Mutations in a nanobody designed against a RelE/ParE family toxin

The target is a type II toxin-antitoxin system RelE/ParE family toxin from Hyphomicrobiaceae, possibly one domain of it: MMRRDFALHPVARQDLVDAWLLVYRNDGEERADKLTARIEAFIRSLPEFPFIGRVHDQRRPGLRTCGVPGLDTATIVFRVAEERVTVLRIGYLGRNVASHIPEEAEAP

The starting binder is a nanobody: QVQLVESGGGLVRTGGSLRLSCAASGSIFGINNIKWYRQAPGLQREWIATIFVLGTVLYASSVEGRFTGSRENEETVYLYLNNLEPEDTAVYYCEVRDRDEDKTYWGQGTQVTVSS

In silico complex, binder last:
């Protein structure tokens, strides 16, 4: 059984930086590093458990939403395709990332 | 015990380029952010870049657009220094905080000298 590839959309990369900066301003560098590393470790595991969470929008096939285990303040929007899981948005502390979810570039 | 070793420094002329490397004695980079700092003589250490676990890089404004950080693997990261100026002369250090042990590791540094 082949494991799906993993990709992180540029918008989600910026979401991660924004979350880091927010925590850095409020709680310092150490807490910010731990937060983002935890989020990144989880999202890199998504190809192993691609159907975790719930369907986000039935009109966009494969689009799902889940939380990060043990971190109630983070929400991941990702897309499951036959050969790839792509993280599209990373919401932290109630940031409304659902209002704009980018289209994934067409992939094989 | 984790060891970090920076390399790739040297003497270059203004406008030149260098590639710095940071090598770890284990795969500590696979799960932790890596940071690059520099320290010029007589000045405080300056943060210049953070390389996130999945490869996103945040830069200090003083180097953005000229420096590029990247990950090679779980044991090695790079910092590409382009369009160097004499003000970039410093010892360059990498740093990693092991989130599992709450412990910070530094390398011994690599000297970059930019001549006029």
């Amino acid at each position: 059984m082949m494991r799906r590839d993993f990709a992180l959309h540029p918008v989600a990369r910026q979401d991660l930086v924004d979350a880091w900066l927010l925590v850095y301003r409020n709680d310092g560098e150490e807490r910010a590093d731990k937060l983002t590393a935890r989020i990144e470790a989880f999202i890199r595991s998504l190809p192993e458990f691609p159907f975790i969470g719930r369907v986000h929008d039935q009109r966009r096939p494969g689009l799902r939403t889940c939380g990060v285990p043990g971190l109630d303040t983070a929400t991941i929007v990702f897309r499951v395709a036959e050969e790839r899981v792509t993280v599209l948005r990373i919401g932290y502390l109630g940031r409304n990332v659902a209002s704009h979810i980018p289209e994934e570039a067409e992939a094989p | 015990q984790v060891q970090l070793v920076e390399s790739g420094g040297g003497l270059v002329r203004t406008g030149g380029s260098l590639r710095l490397s940071c090598a770890a004695s284990g795969s500590i980079f696979g799960i932790n952010n890596i940071k690059w700092y520099r320290q010029a003589p007589g000045l405080q250490r300056e943060w210049i870049a953070t390389i996130f676990v999945l490869g996103t890089v945040l830069y200090a404004s003083s180097v953005e657009g000229r420096f590029t950080g990247s990950r090679e693997n779980e044991e090695t990261v790079y910092l590409y220094l382009n369009n160097l100026e004499p003000e970039d002369t410093a010892v360059y250090y990498c740093e990693v905080r092991d989130r599992d042990e709450d412990k910070t590791y530094w390398g011994q540094g690599t000297q970059v000298t930019v001549s006029s």

The site is largely helical, with target Phe6 and Leu8 contributed by strands. Binder CDR2 lies across it, with Phe52 and Leu58 against target Trp20 and Leu54 among target Phe6, Leu8 and Ile43. Binder Asn33, Lys35 and Arg97 meet an acidic patch formed by target Glu29, Glu30 and Asp33.

All structures and effects on binding are inferred by computation, not measured. Nanobody numbering is sequential, and each step mutates the template, the best design so far.

After p.Gly55Glu/p.Arg99Phe, predicted affinity is far lower. Binder Gly55 in CDR2 and Arg99 in CDR3 originally just graze target Arg13 and Ala37, respectively. The variant has no reliable pose, and the two mutations cannot be judged separately.

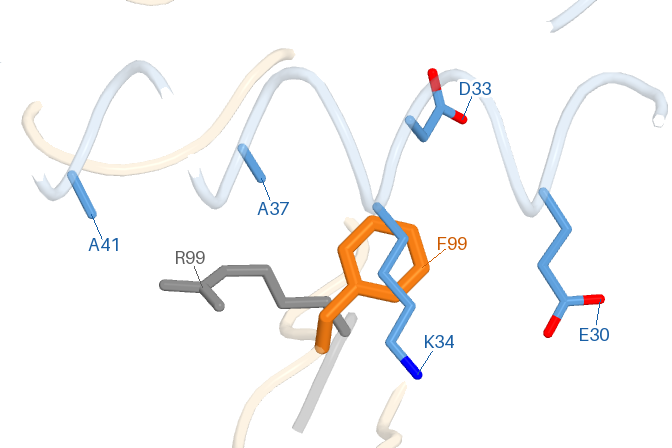
Close-up of p.Arg99Phe with target Glu30, Asp33, Lys34 and Ala37, showing the old side chain in gray, the new in orange and target residues in blue. Only one of the repeated predictions is pictured each time, with dashes for its possible hydrogen bonds; the text follows the consensus of the predictions, so the two can differ.

Judged against the template, the modelled hold of p.Ile31Val/p.Gly55Ile is much looser. Binder residue 31 in CDR1 stays peripheral, while Ile55 packs against target Arg13, Leu16 and Val17. The binder shifts, losing hydrogen bonds from Asn33 to target Asp33 and from the Val53 backbone to target Glu40. New bonds elsewhere apparently do not compensate.

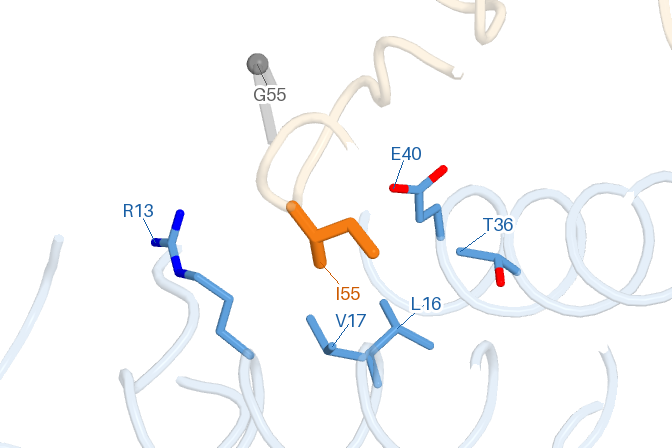
p.Gly55Ile with target Arg13, Leu16 and Val17, the old binder laid onto the new pose.

The predicted binding of p.Gly55Asp falls far short of the template's. An acid near target Arg13 might seem complementary, but no dependable complex forms. The loop may need glycine's small size or backbone freedom here.

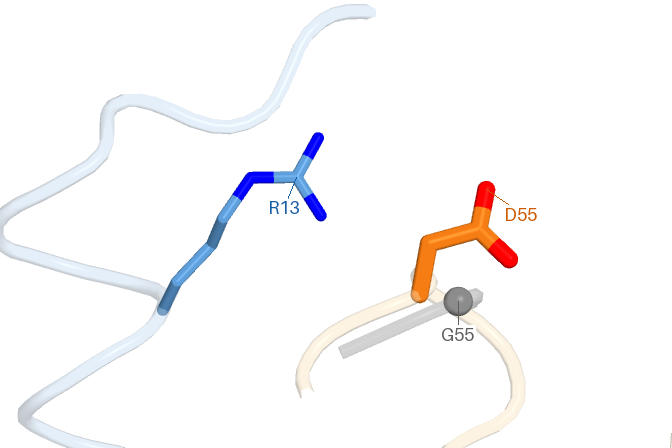
p.Gly55Asp beside target Arg13.

The mutation p.Phe52Asn is predicted to weaken binding greatly. The binder's ring ordinarily rests on target Trp20 and Thr36, and with asparagine the pose becomes uncertain. A small amide is probably poor cover for this hydrophobic surface.

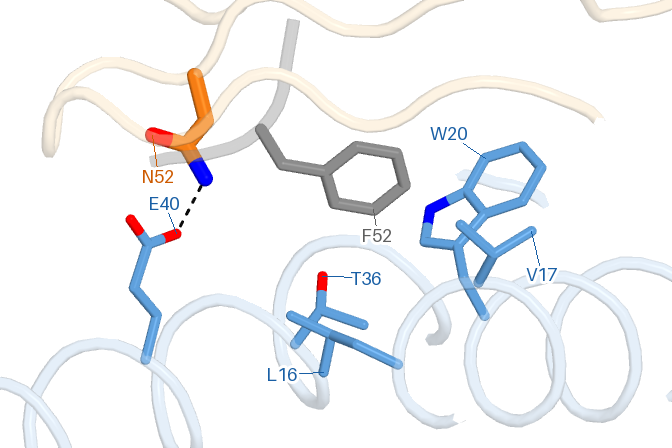
p.Phe52Asn with target Leu16, Val17, Trp20 and Thr36.

The p.Arg99Ser variant is predicted to bind better, and it becomes the template. Binder Ser99 packs against target Lys34, whereas arginine only brushed Ala37. Removing a long, positive side chain from beside a lysine may ease crowding or repulsion.

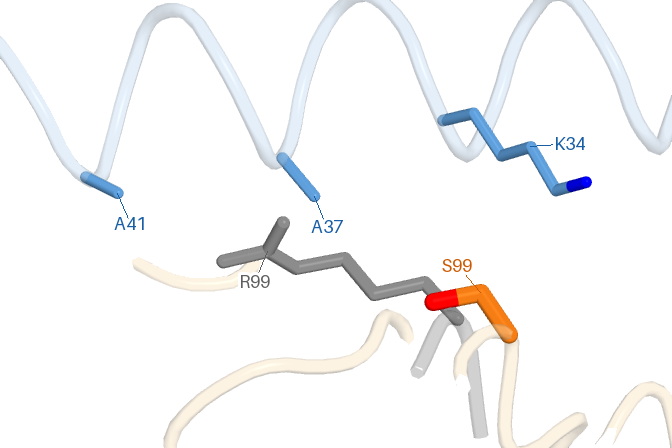
p.Arg99Ser with target Lys34, Ala37 and Ala41.

With p.Leu54Glu installed, the nanobody is expected to be a far inferior binder. Its leucine lies against target Phe6, Leu8, Glu40, Ile43 and Arg44, with a backbone hydrogen bond to Glu40. Glutamate yields no credible pose, plausibly because it puts a charge in a greasy pocket next to another acid.

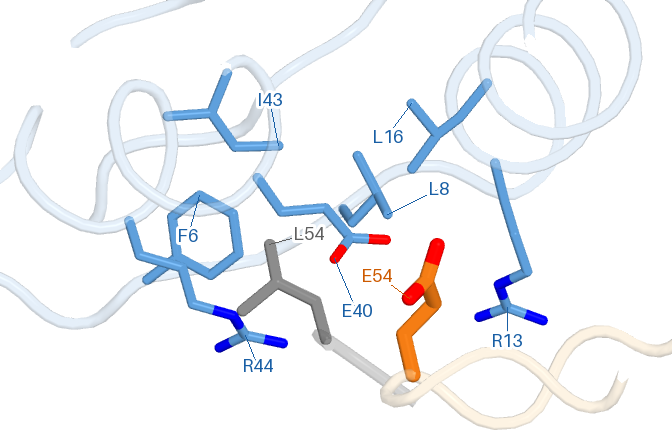
p.Leu54Glu with target Phe6, Leu8, Glu40, Ile43 and Arg44.

After p.Phe52Met/p.Thr56Asp, computed affinity drops sharply. Binder Asp56 turns a hydrogen bond with target Arg13 into a salt bridge. Met52, however, loses the ring's contact with target Trp20, and binder Lys35 loses its salt bridge to target Glu29. These losses may outweigh the gain, though neither mutation is tested alone.

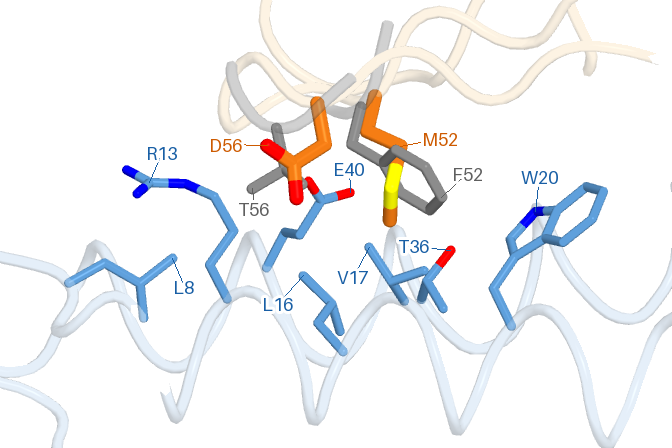
p.Phe52Met/p.Thr56Asp with target Arg13, Leu16, Trp20 and Thr36.

Compared with the template, p.Asn32Gly/p.Thr56Ala has a firmer predicted hold, and both mutations are kept. Binder residue 32 makes no lasting contact before or after. Ala56 packs on target Arg13 instead of hydrogen bonding to it, and binder Leu58 gains target Val17 and Leu21, while Val53 and Ser99 lose packing. The loop may settle more closely on the hydrophobic surface, but the credit cannot be divided.

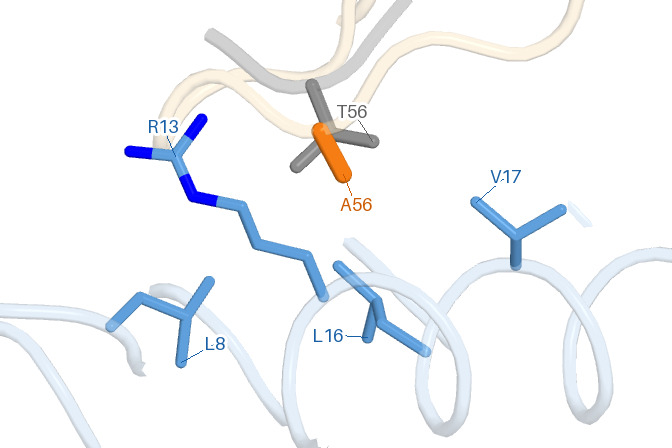
p.Thr56Ala with target Leu8, Arg13, Leu16 and Val17.

On this background, p.Leu54Glu underperforms the template by a wide predicted margin. Binder Leu54 now packs against target Phe6, Glu40 and Ile43, and glutamate again leaves the pose unresolved, consistent with the cost of burying an acid.

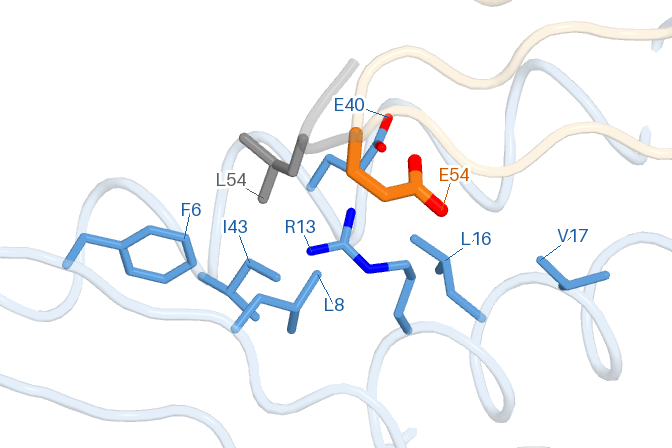
p.Leu54Glu with target Phe6, Glu40 and Ile43.

The pair p.Val53Asn/p.Leu54Arg is predicted to weaken binding severely. Both original binder residues hydrogen bond to target Glu40 through their backbones, and the variant has no trustworthy pose. Arginine could in principle pair with Glu40 but probably suits the hydrophobic pocket poorly; Asn53 may also contribute.

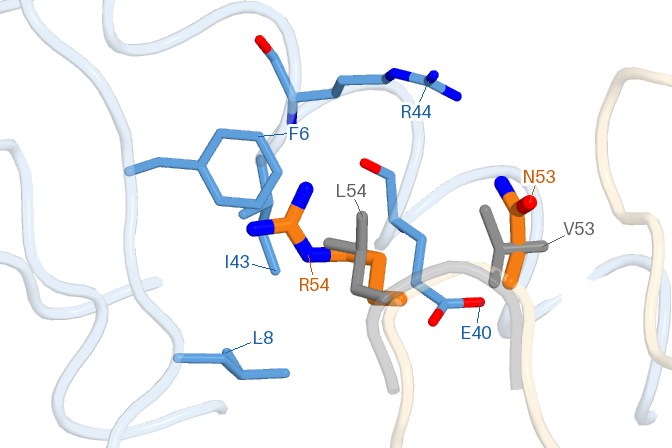
p.Val53Asn/p.Leu54Arg with target Phe6, Glu40 and Ile43, the variant laid onto the earlier design's pose.

The p.Leu54Trp/p.Leu58Met variant is predicted to bind worse. Binder Trp54 leaves target Phe6 and Ile43 to spread over Leu8, Arg13, Leu16, Val17, Trp20 and Thr36, while Met58 keeps only target Leu21. The pose moves, breaking the salt bridge from binder Lys35 to target Asp33 and the backbone bonds to target Glu40. Tryptophan may be too large for leucine's pocket.

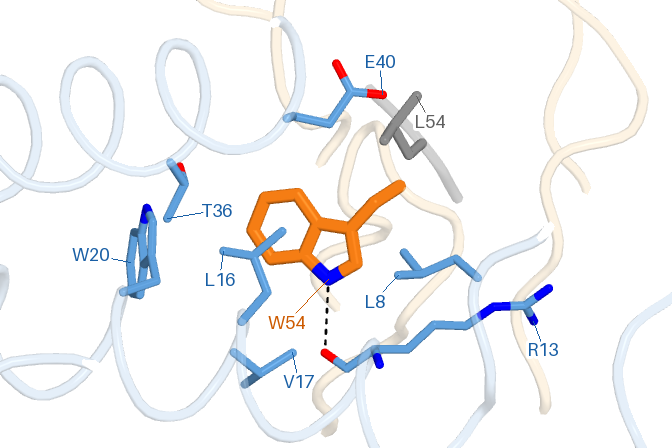
p.Leu54Trp with target Leu8, Arg13, Leu16, Val17 and Trp20.

With p.Lys35Arg/p.Val53Ile installed, the nanobody is expected to be a superior binder, and both mutations enter the template. Binder Arg35 keeps the salt bridges to target Glu29 and Asp33 and adds packing on Glu29, which now also pairs with binder Arg97. Ile53 keeps the backbone bond to target Glu40 and packs on Ala37 and Glu40. Either slightly larger side chain may improve the fit while preserving the original chemistry.

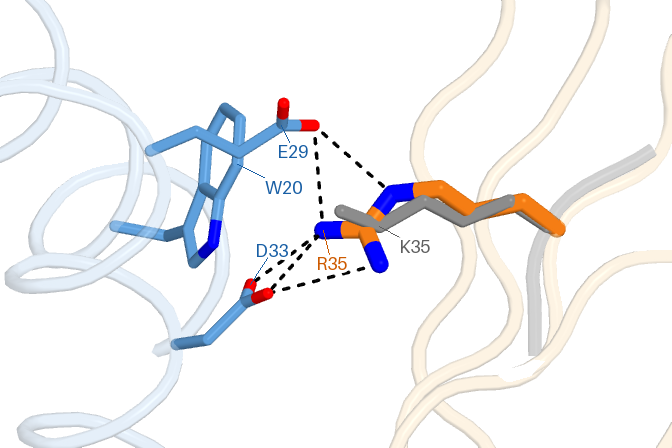
p.Lys35Arg with target Trp20, Glu29 and Asp33.

After p.Val57Ile, predicted affinity is about the same, so the template stands. Either binder side chain only skims target Val17, suggesting that the extra carbon has little to pack against. A salt bridge appears between binder Glu74 and target Arg44, without evident benefit.

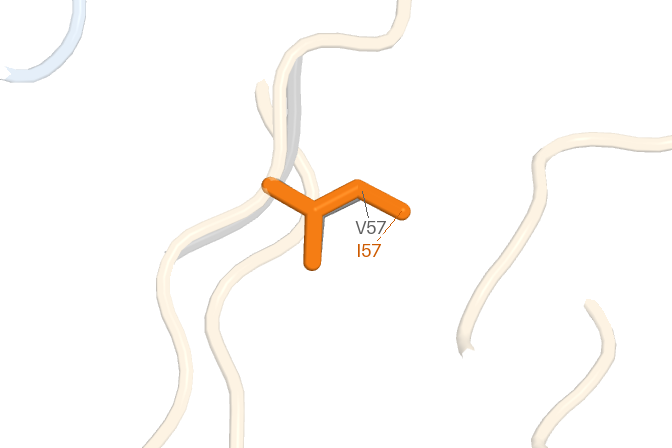
p.Val57Ile, with no target residue close enough to be drawn.

Judged against the template, the computed hold of p.Arg35Asn/p.Gly55Asn is far looser. No convincing pose emerges. Neutral Asn35 cannot replace the binder's salt bridges to target Glu29 and Asp33, but the loss of Gly55 could also account for the result.

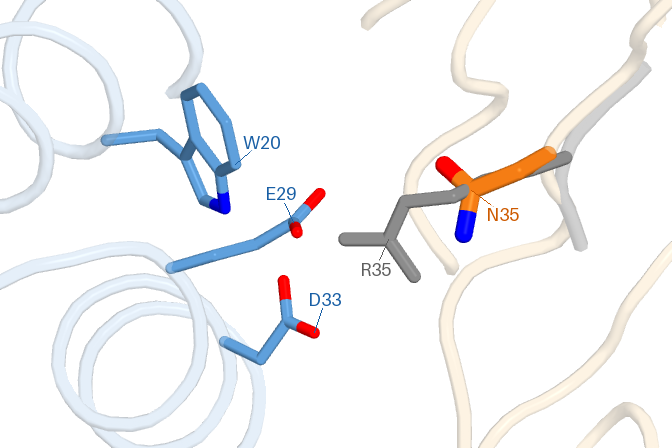
p.Arg35Asn with target Trp20, Glu29 and Asp33, the variant laid onto the earlier design's pose.

The modelled binding of p.Phe52Ile/p.Ser99Tyr lags far behind the template's. Binder Ile52 retains target Leu16, Val17, Trp20 and Thr36. Tyr99, replacing a serine that by now has no stable contact, packs on target Glu30, Asp33 and Lys34 and hydrogen bonds to Asp33. Yet binder residues 53 and 54 lose their backbone bonds to target Glu40, suggesting that one or both mutations unseat CDR2.

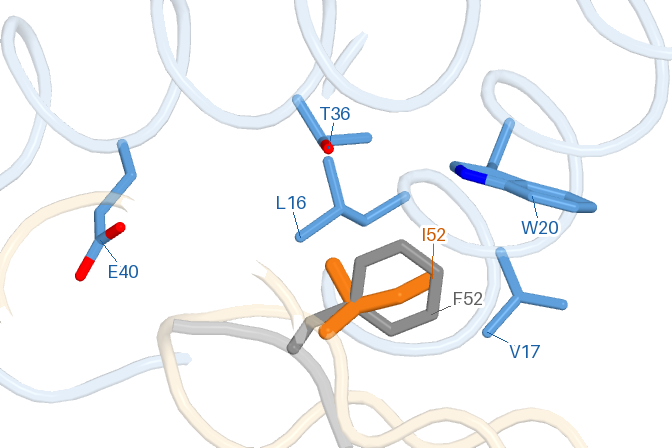
p.Phe52Ile with target Leu16, Val17, Trp20, Thr36 and Glu40.

The mutation p.Gly55Trp is predicted to weaken binding greatly. Where glycine grazed target Arg13, tryptophan packs on Phe6; binder Leu54 gains target Arg44, and Ile53 loses target Ala37. These modest changes do not explain so large a drop, which again hints that the loop needs glycine.

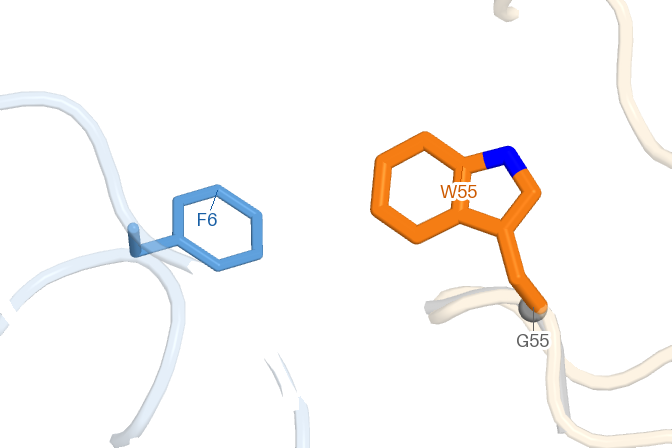
p.Gly55Trp beside target Phe6.

The p.Ile53Asp variant is expected to bind about equally, and the template is unchanged. Binder Asp53 gives up packing on target Ala37 and Glu40 but keeps the backbone bond to Glu40. It also forms a salt bridge with target Arg44, as does binder Glu74, so charge pairing may offset the lost packing.

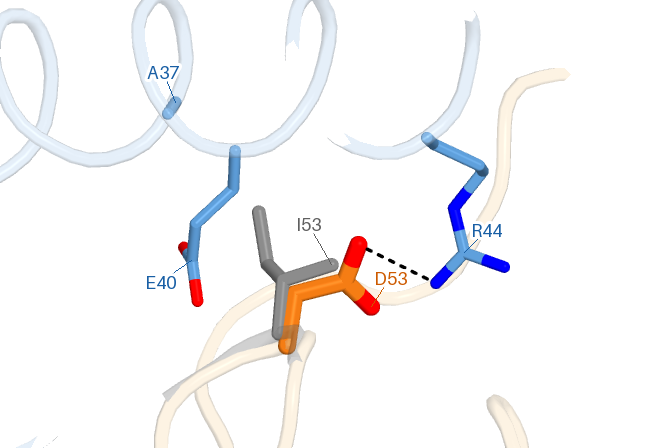
p.Ile53Asp with target Ala37, Glu40 and Arg44.

The best design carries p.Asn32Gly/p.Lys35Arg/p.Val53Ile/p.Thr56Ala/p.Arg99Ser and is predicted to bind far better than the start, with a confidently modelled interface: QVQLVESGGGLVRTGGSLRLSCAASGSIFGIGNIRWYRQAPGLQREWIATIFILGAVLYASSVEGRFTGSRENEETVYLYLNNLEPEDTAVYYCEVRDSDEDKTYWGQGTQVTVSS

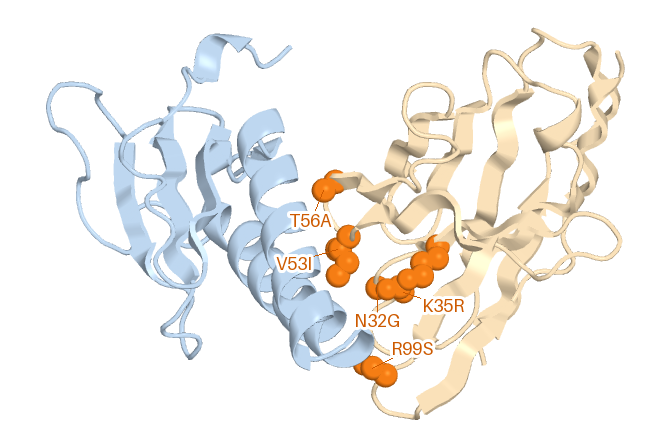
The whole final complex, with the target pale blue, the binder pale orange and side chains that differ from the start as orange spheres.

The predictions favor an interface carried by a hydrophobic CDR2. Binder Phe52 and Leu58 together cover target Leu16, Val17, Trp20 and Leu21, Leu54 fits against target Phe6 and Ile43, and Ala56 rests on target Arg13. The backbones of binder residues 53 and 54 hydrogen bond to target Glu40, with either isoleucine or aspartate accepted at 53. At target Glu29 and Asp33, the favored design offers positive Arg35 and Arg97 and polar Asn33, with a small serine at nearby position 99.

The predictions argue against replacing binder Gly55, putting a charge at 54 or exchanging Phe52 for a small polar residue. Bulky additions that make new contacts while disturbing the bonds to target Glu40 are also disfavored.